# Side-chain swaps in a minibinder for 5-formyltetrahydrofolate cyclo-ligase

The binder covers a loop-rich surface of 5-formyltetrahydrofolate cyclo-ligase from Gammaproteobacteria, where histidines and hydrophobic side chains mix with lysines and arginines. It has 87 residues and three helices. All structures and binding effects described here are computed rather than measured.

Target sequence: MKHQPSCVNQPIKPNQSIESNQPIEPAYLTRASLRRALRNKRRQLTPYQQQQASQLICRHLSQQAWFINASSLAIYMAADGEVDPIKLAVMAHNRGKEVYLPVLHPVHRNYLLFVRFTPQTPLEKNRFGILEPRLKGYGLKRHNHCTTQRLDLILMPLVGFDSQGGRLGMGGGFYDRTLALKPAEFNRPKLVGLAHECQKVEHLPLEAWDIPLAGIITPAKVYLA

Starting binder sequence: MIKKYKEFFKKIDASEEDQKELLEFLLLHLKILKGDTEYNIKEIIKKIKNDKNLSKKELKFDIKRLEFNIDLFKDVSEHIKDLKEML

Folding the sequences together gives this model.
């Protein structure tokens, strides 16, 4: 129940008349309200649009040197209208890359573990209804999990982004806590967001602890930070 | 955290071997994360002390980053202590 719409205390700018029927500019929205609006836009995409998005993003990513040269990567299981990276995972696996999925830490809230994902990986639903690799009998085995430093690339879901490289995550801080905010020169794994173009905003209010991304890929284009 | 780990292992009926493997993996992960937060703290402090062109806005941003890393370092250090006690 606790929802903090004011976790980002951005002042409302008095620009064009507020009395008009025009919507408030995205730069004036709280992070919580902006997150809600963008998730609603994403949920309106049709299955066909989601299919096309997945194909185009796979094509864009396959052309990037940092994907081509990566030996290990993490993806995610799509939920709530997120870009579905499963076709990308299949392509990566077929090219001999190790693919990992995030798993909720069983004890420490807001942390993730990374567990090997193959066609044979047993999956189960977590507390949020999202499929993840099973820990008992699989993910607990040493050869089926990976530290973040051994990943070359992490493909991350996001809720919003701007053209300047700003991003808005889910609000739980899972990736931020798991992946300590490193300077760019210690930027392994490479962090790339996957998003629909409708998740783009003009200006995104950022916080000092937001994890930096190397880029964002949409069906329309590759945005480099 | 020790009690929560024991409850988790009991819930999934984890073998002694599986318990040890997970705890050792988590300890390795936390030591890495601790080192990363230590590195970040040192670099942020160095930037604040040495960058003559640091604006007031940039300073506020860097102090918030420092606070986040210090809090994370403390959290991770406490977690490491618990895992070492269990092993």
């Amino acid at each position: 129940m606790k929802h903090q719409p004011s976790c980002v205390n951005q002042p409302i700018k008095p620009n064009q008349s507020i009395e008009s029927n025009q919507p408030i500019e995205p730069a004036y929205l709280t992070r919580a309200s902006l997150r809600r609006a963008l998730r609603n836009k994403r949920r309106q995409l049709t299955p066909y649009q989601q299919q096309q998005a997945s194909q185009l993003i796979c094509r864009h990513l396959s052309q990037q040197a940092w994907f081509i040269n990566a030996s290990s990567l993490a993806i995610y299981m799509a939920a709530d209208g997120e870009v579905d990276p499963i076709k990308l995972a299949v392509m990566a696996h077929n090219r001999g890359k190790e693919v990992y999925l995030p798993v909720l830490h069983p004890v420490h809230r807001n942390y993730l573990l990374f567990v090997r994902f193959t066609p044979q990986t047993p999956l189960e639903k977590n507390r949020f209804g999202i499929l993840e690799p099973r820990l008992k009998g699989y993910g607990l085995k040493r050869h089926n999990h990976c530290t973040t430093q051994r990943l070359d690339l992490i493909l991350m879901p996001l809720v919003g982004f701007d053209s300047q490289g700003g991003r808005l995550g889910m609000g739980g801080g899972f990736y931020d806590r798991t992946l300590a905010l490193k300077p760019a020169e210690f930027n392994r794994p490479k962090l790339v967001g996957l998003a629909h173009e409708c998740q783009k905003v003009e200006h995104l209010p950022l916080e000092a602890w937001d994890i930096p991304l190397a880029g964002i890929i949409t069906p329309a284009k590759v945005y480099l930070a | 955290m020790i009690k929560k780990y024991k409850e988790f292992f009991k819930k999934i009926d984890a073998s002694e071997e599986d318990q040890k493997e997970l705890l050792e993996f988590l300890l390795l992960h936390l030591k890495i994360l601790k080192g990363d937060t230590e590195y970040n703290i040192k670099e942020i402090i160095k930037k604040i002390k040495n960058d003559k062109n640091l604006s007031k806005k940039e300073l506020k941003f860097d102090i918030k980053r420092l606070e986040f890393n210090i809090d994370l370092f403390k959290d991770v250090s406490e977690h490491i202590k618990d895992l070492k006690e269990m092993l």

Every residue cited with a number above 100 belongs to the target, and all others belong to the binder. Each design is made from, and compared with, the best design so far.

1. Predicted engagement of the target by the F25E+L33I variant wanes. In the starting binder, these helix 2 positions make nonpolar contacts: Phe25 with His145, Cys146 and Thr147, and Leu33 with Tyr111 and Ala180. The variant cannot be placed reliably on the target, so its contacts are unknown and neither swap can be singled out. Both are discarded.

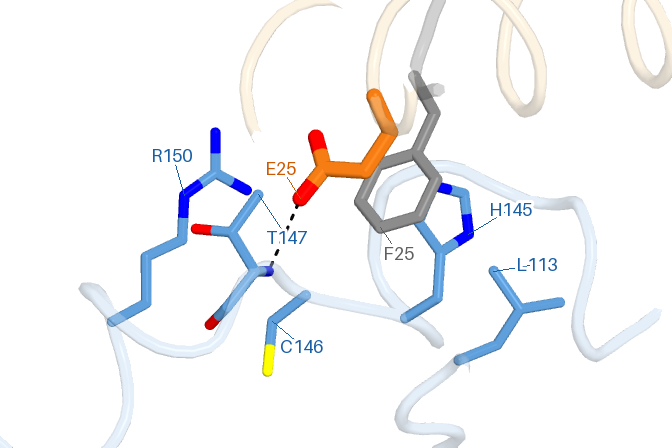
F25E near target Leu113, His145, Cys146 and Thr147, with the old side chain gray, the new one orange and target residues blue. These views use one predicted model apiece and draw its polar contacts as dashes; the text goes by what most predictions agree on, which may be fewer bonds.

2. The predicted affinity of L26A is improved. Leu26, in helix 2, rests against His105 and Leu113, whereas alanine only grazes His105. Elsewhere, Asp13 gains a backbone hydrogen bond to Lys136. A gain despite lost contact suggests that leucine fits this site awkwardly. L26A is carried forward.

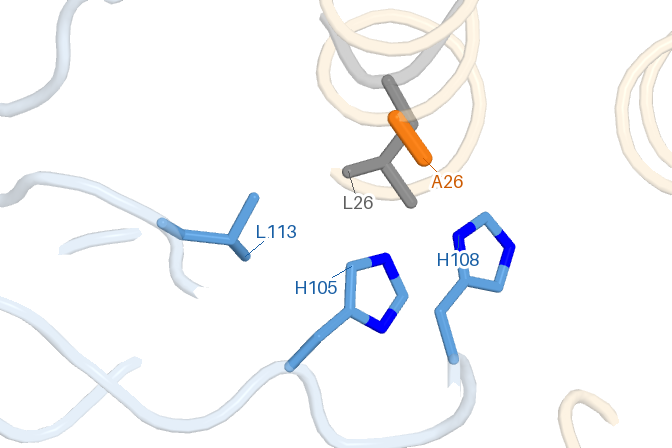
L26A with target His105, His108 and Leu113.

3. Judged against the best design so far, K57E has a modelled hold on the target that is neither firmer nor looser. Neither lysine nor glutamate at this helix 3 position keeps steady contact with the target, which probably explains why reversing the charge matters so little. Lys57 stays.

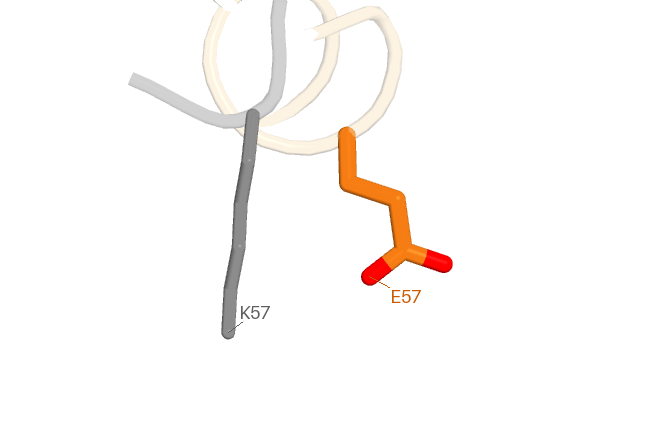
K57E, with no target residue close enough to be drawn.

4. With E21A, computed engagement persists essentially unchanged. Glu21, in helix 2, only brushes Leu140, Arg142 and His145 at this stage. Alanine settles against Leu140, while Tyr39 loses contact with Phe186. The glutamate appears to contribute little here, and the swap is not adopted.

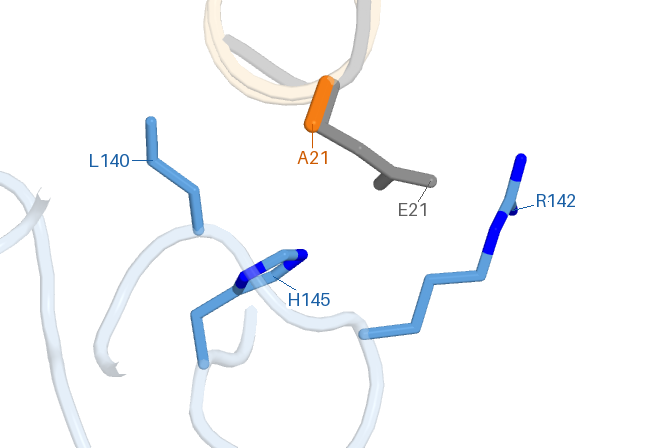
E21A with target Leu140, Arg142 and His145.

5. For L33R, predicted affinity is compromised. Arginine keeps leucine's contact with Tyr111, trades Ala180 for Thr178, and hydrogen-bonds to the backbone of Arg177 and Thr178. Meanwhile, Asp75 loses its hydrogen bond to Tyr111. The new bonds may not repay the cost of putting a positive charge in a partly nonpolar site near Arg177. Leu33 is retained.

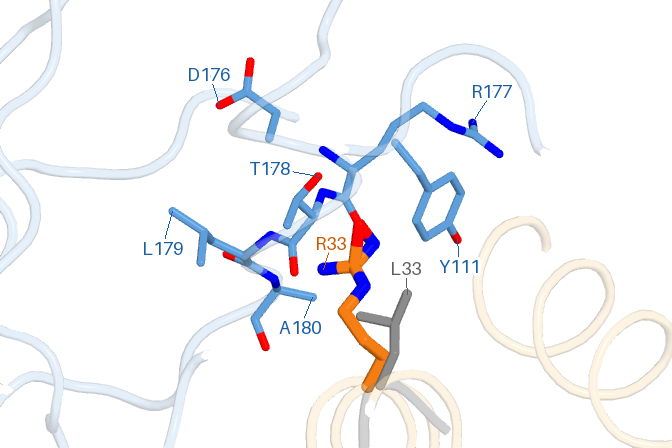
L33R with target Tyr111, Arg177, Thr178 and Ala180.

6. The L33A+D75Y variant is expected to hold the target far more loosely. Alanine shortens the side chain that meets Tyr111 and Ala180. Tyrosine replaces Asp75 of helix 3, which hydrogen-bonds to Tyr111 and forms a salt bridge with Arg177. No dependable binding arrangement emerges, so the loss could reflect either swap or both. Neither is kept.

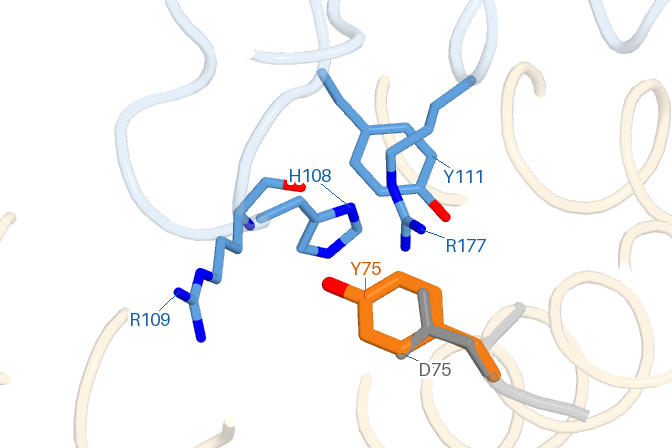
D75Y, with the variant laid onto the earlier design's pose, near target His108, Tyr111 and Arg177.

7. Modelled engagement by L22R+F61L wanes sharply. Before the swaps, Leu22 in helix 2 touches Leu140, and Phe61 in helix 3 lies against Leu206, Glu207 and Ala208. The variant's position on the target is too uncertain to assign contacts. A charge beside Leu140 and a smaller side chain at position 61 are both plausible causes, and the pair is dropped.

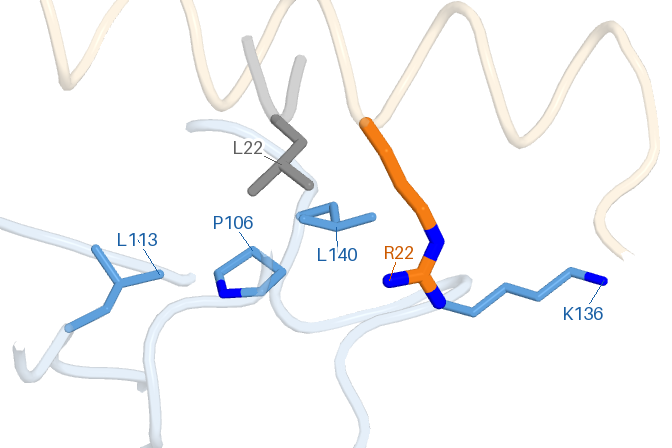
L22R with target Pro106, Leu113, Lys136 and Leu140.

8. The predicted affinity of A26W+H79F is greatly improved. Where alanine hardly reaches His105, Trp26 contacts His105, His108, Tyr111 and Leu113 and hydrogen-bonds to His108. In helix 3, Phe79 keeps the histidine's contact with His108 and adds Tyr111. Elsewhere, Phe8 reaches Leu135, Asp18 rests against Lys141, and Glu21 bonds to the Arg142 backbone. The Asp13–Lys136 and Asp75–Tyr111 hydrogen bonds and the Leu28–Thr147 contact disappear.

The new rings plausibly suit this cluster of target rings, although their separate contributions are unknown. Because alanine also outperforms leucine at position 26, shape and chemistry seem to matter more than size alone. Both swaps are carried forward.

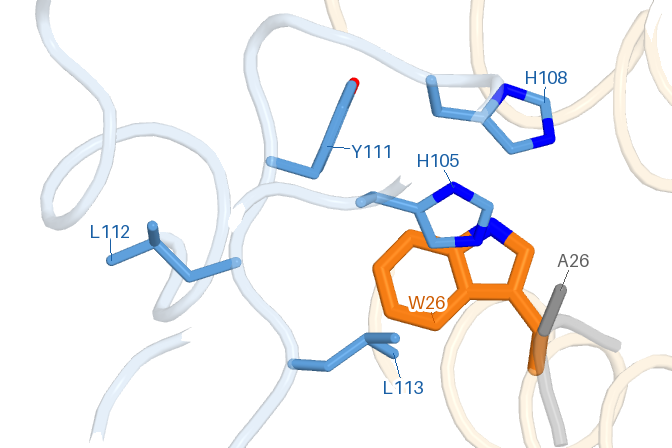
A26W with target His105, His108, Tyr111 and Leu113.

9. Against the best design so far, the computed hold of L83I is about the same. Leucine and isoleucine, late in helix 3, each make only glancing contact with His108. Moving a side-chain branch at the interface rim apparently changes little, and Leu83 remains.

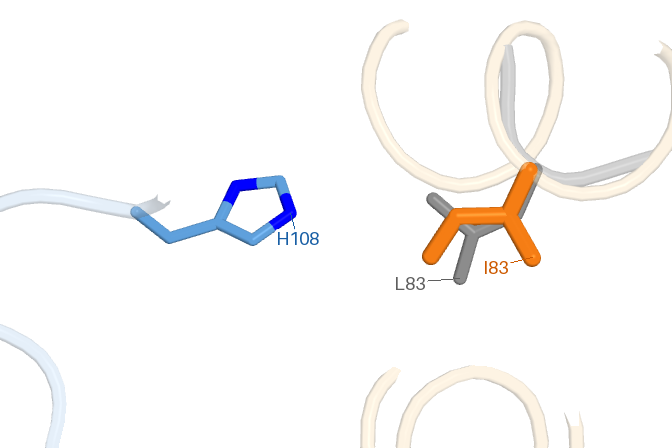
L83I with target His108.

10. Predicted engagement by L22Y+F25Y declines. Tyr22 preserves leucine's contacts with Leu113 and Leu140 and adds a hydrogen bond to His105. Tyr25 preserves phenylalanine's contacts with Leu113, His145, Cys146 and Thr147 and bonds to the Cys146 backbone. Asp75 also regains its salt bridge with Arg177. These contacts do not explain the decline, though crowding or the cost of stripping water from the hydroxyls might. Neither swap is adopted.

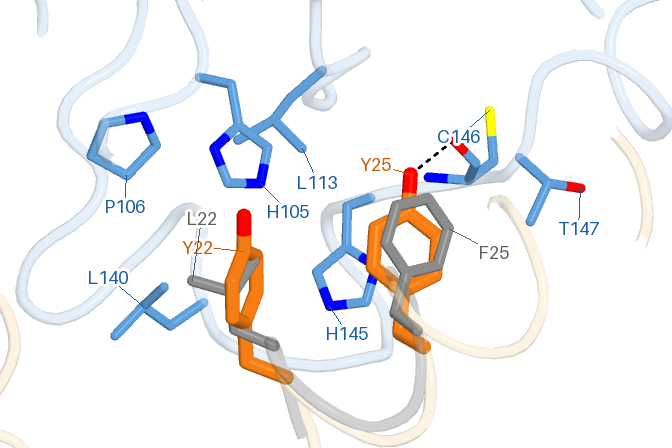
F25Y and L22Y with target His105, Leu113, Leu140, His145, Cys146 and Thr147.

11. For D75I, expected affinity is severely compromised. Asp75 has only marginal contact with Tyr111 in the best design so far, yet the isoleucine variant finds no reliable placement. That faint contact cannot account for so large a loss. One possibility is that the neighborhood of Arg177, an intermittent partner of Asp75, favors an acid over a branched hydrocarbon. The swap is discarded.

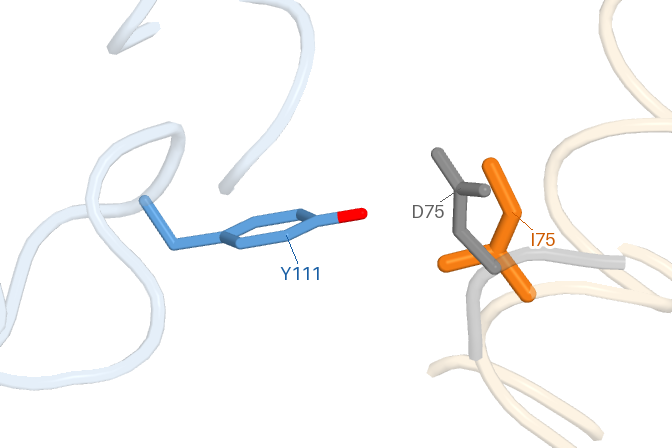
D75I with target Tyr111.

12. The modelled hold of Y5F is far looser than that of the best design so far. Tyr5, in helix 1, lies against His105, Val107 and His108 and hydrogen-bonds to both histidines. Phenylalanine still touches His105 and Val107 but loses those bonds and the His108 contact. Phe8 also leaves Leu135 and Asp18 loses close contact with Lys141, although Asp75 pairs with Arg177. Since the swap removes only a hydroxyl, that group probably anchors helix 1. Tyr5 stays.

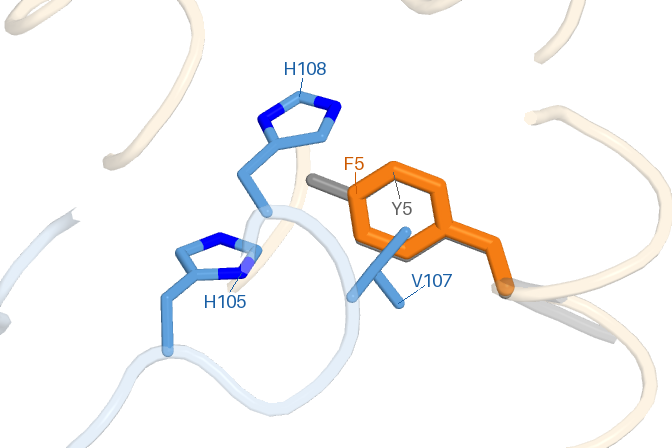
Y5F with target His105, Val107 and His108.

13. With L33I, predicted engagement is about unchanged. Isoleucine keeps the Tyr111 contact and exchanges Ala180 for Thr178. Elsewhere, Ile12 reaches Leu140, Phe25 reaches Arg142, and Val76 reaches Tyr111, without net benefit. The site appears to accept either of these similarly sized hydrophobic residues, at least in this background. Leu33 is kept.

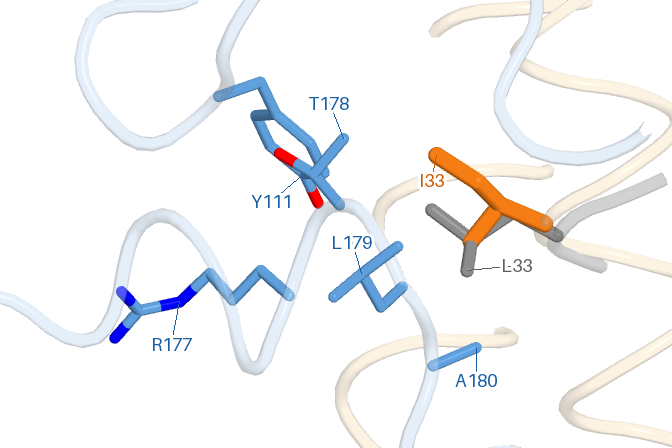
L33I with target Tyr111, Arg177, Thr178 and Ala180.

14. The computed affinity of D18F+F25E is essentially unaltered. In helix 2, Phe18 keeps the aspartate's contact with Leu140 but gives up Lys141 and its salt bridge. Glu25 hydrogen-bonds to His145 and touches Thr147, losing Leu113 and Cys146. Phe8 shifts from Leu135 to Val107 and Leu140, Trp26 reaches Thr147, and the Tyr5–His105 and Ile12–Lys136 hydrogen bonds are lost. Gains and losses may cancel, and neither swap is kept. Both swaps from the first design are thus tolerated in other settings, so its predicted loss may depend on their pairing or on the earlier background.

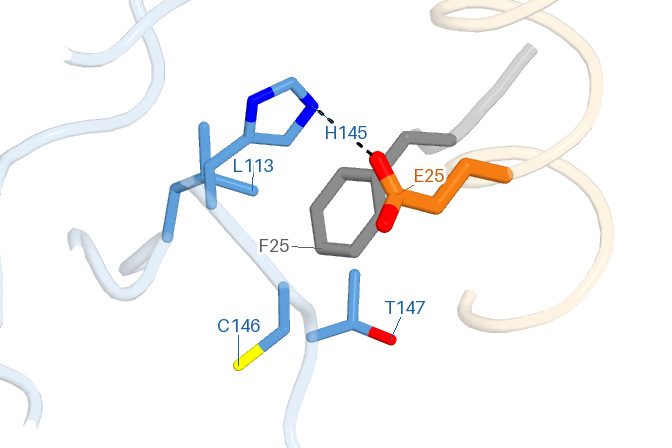
F25E with target Leu113, His145, Cys146 and Thr147.

15. Compared with the best design so far, D36N+D75E has a firmer predicted hold. In helix 2, Asn36 gives up the aspartate's salt bridge with Lys182 but still touches that residue, and it hydrogen-bonds to the Ala180 backbone. Glu75 hydrogen-bonds to Tyr111 and forms a salt bridge with Arg177, where Asp75 only skims Tyr111. Glu21 also gains contact with Arg142, and Tyr39 with Lys182. Asparagine can donate a hydrogen bond, and glutamate's extra length may help it reach both partners, but neither swap is tested alone. Both are carried forward.

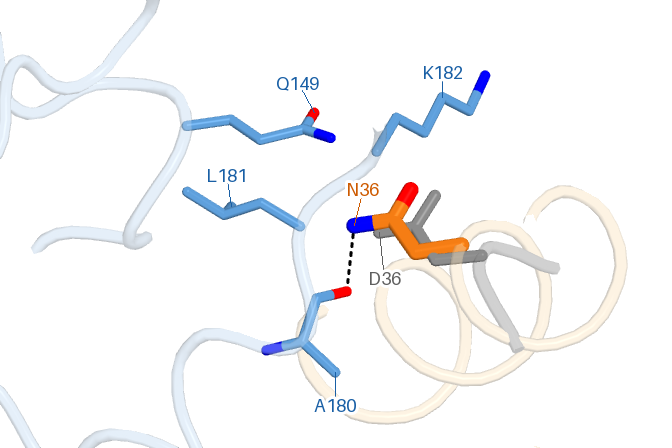
D36N with target Gln149, Ala180, Leu181 and Lys182.

This last design is the best overall. It differs from the start by L26W+D36N+D75E+H79F and is predicted to bind far better, with a confidently modelled interface.

Final binder sequence: MIKKYKEFFKKIDASEEDQKELLEFWLLHLKILKGNTEYNIKEIIKKIKNDKNLSKKELKFDIKRLEFNIDLFKEVSEFIKDLKEML

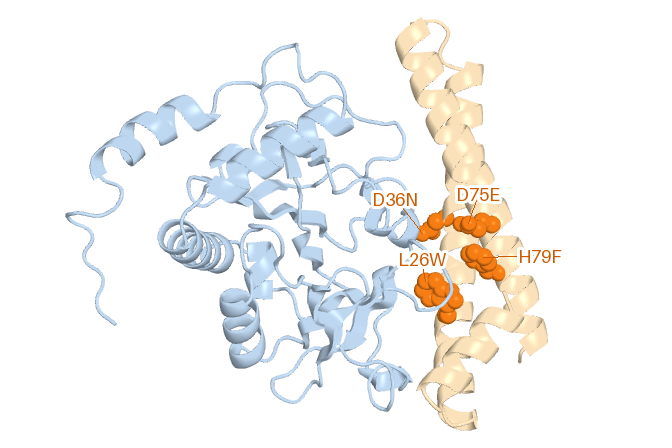
The final complex, with the target pale blue, the binder pale orange and side chains that differ from the start as orange spheres.

The predictions favor a binder that surrounds the target's His105, His108 and Tyr111 with aromatic side chains: Tyr5 with its hydroxyl, and Trp26 together with Phe79. They also favor an acid at position 75 facing Tyr111 and Arg177, with the best result from glutamate accompanied by Asn36. A medium-sized hydrophobic residue suits position 33. Leu22 and Phe25 cover the patch around Leu113, and Phe61 rests on Glu207 and Ala208, though these positions are tested only in paired swaps. Positions 21, 57 and 83 tolerate the swaps tried.

The models argue against removing the Tyr5 hydroxyl, placing arginine at 33 or isoleucine at 75, and introducing tyrosines at both 22 and 25. Extra hydrogen bonds alone do not ensure better predicted binding on this surface.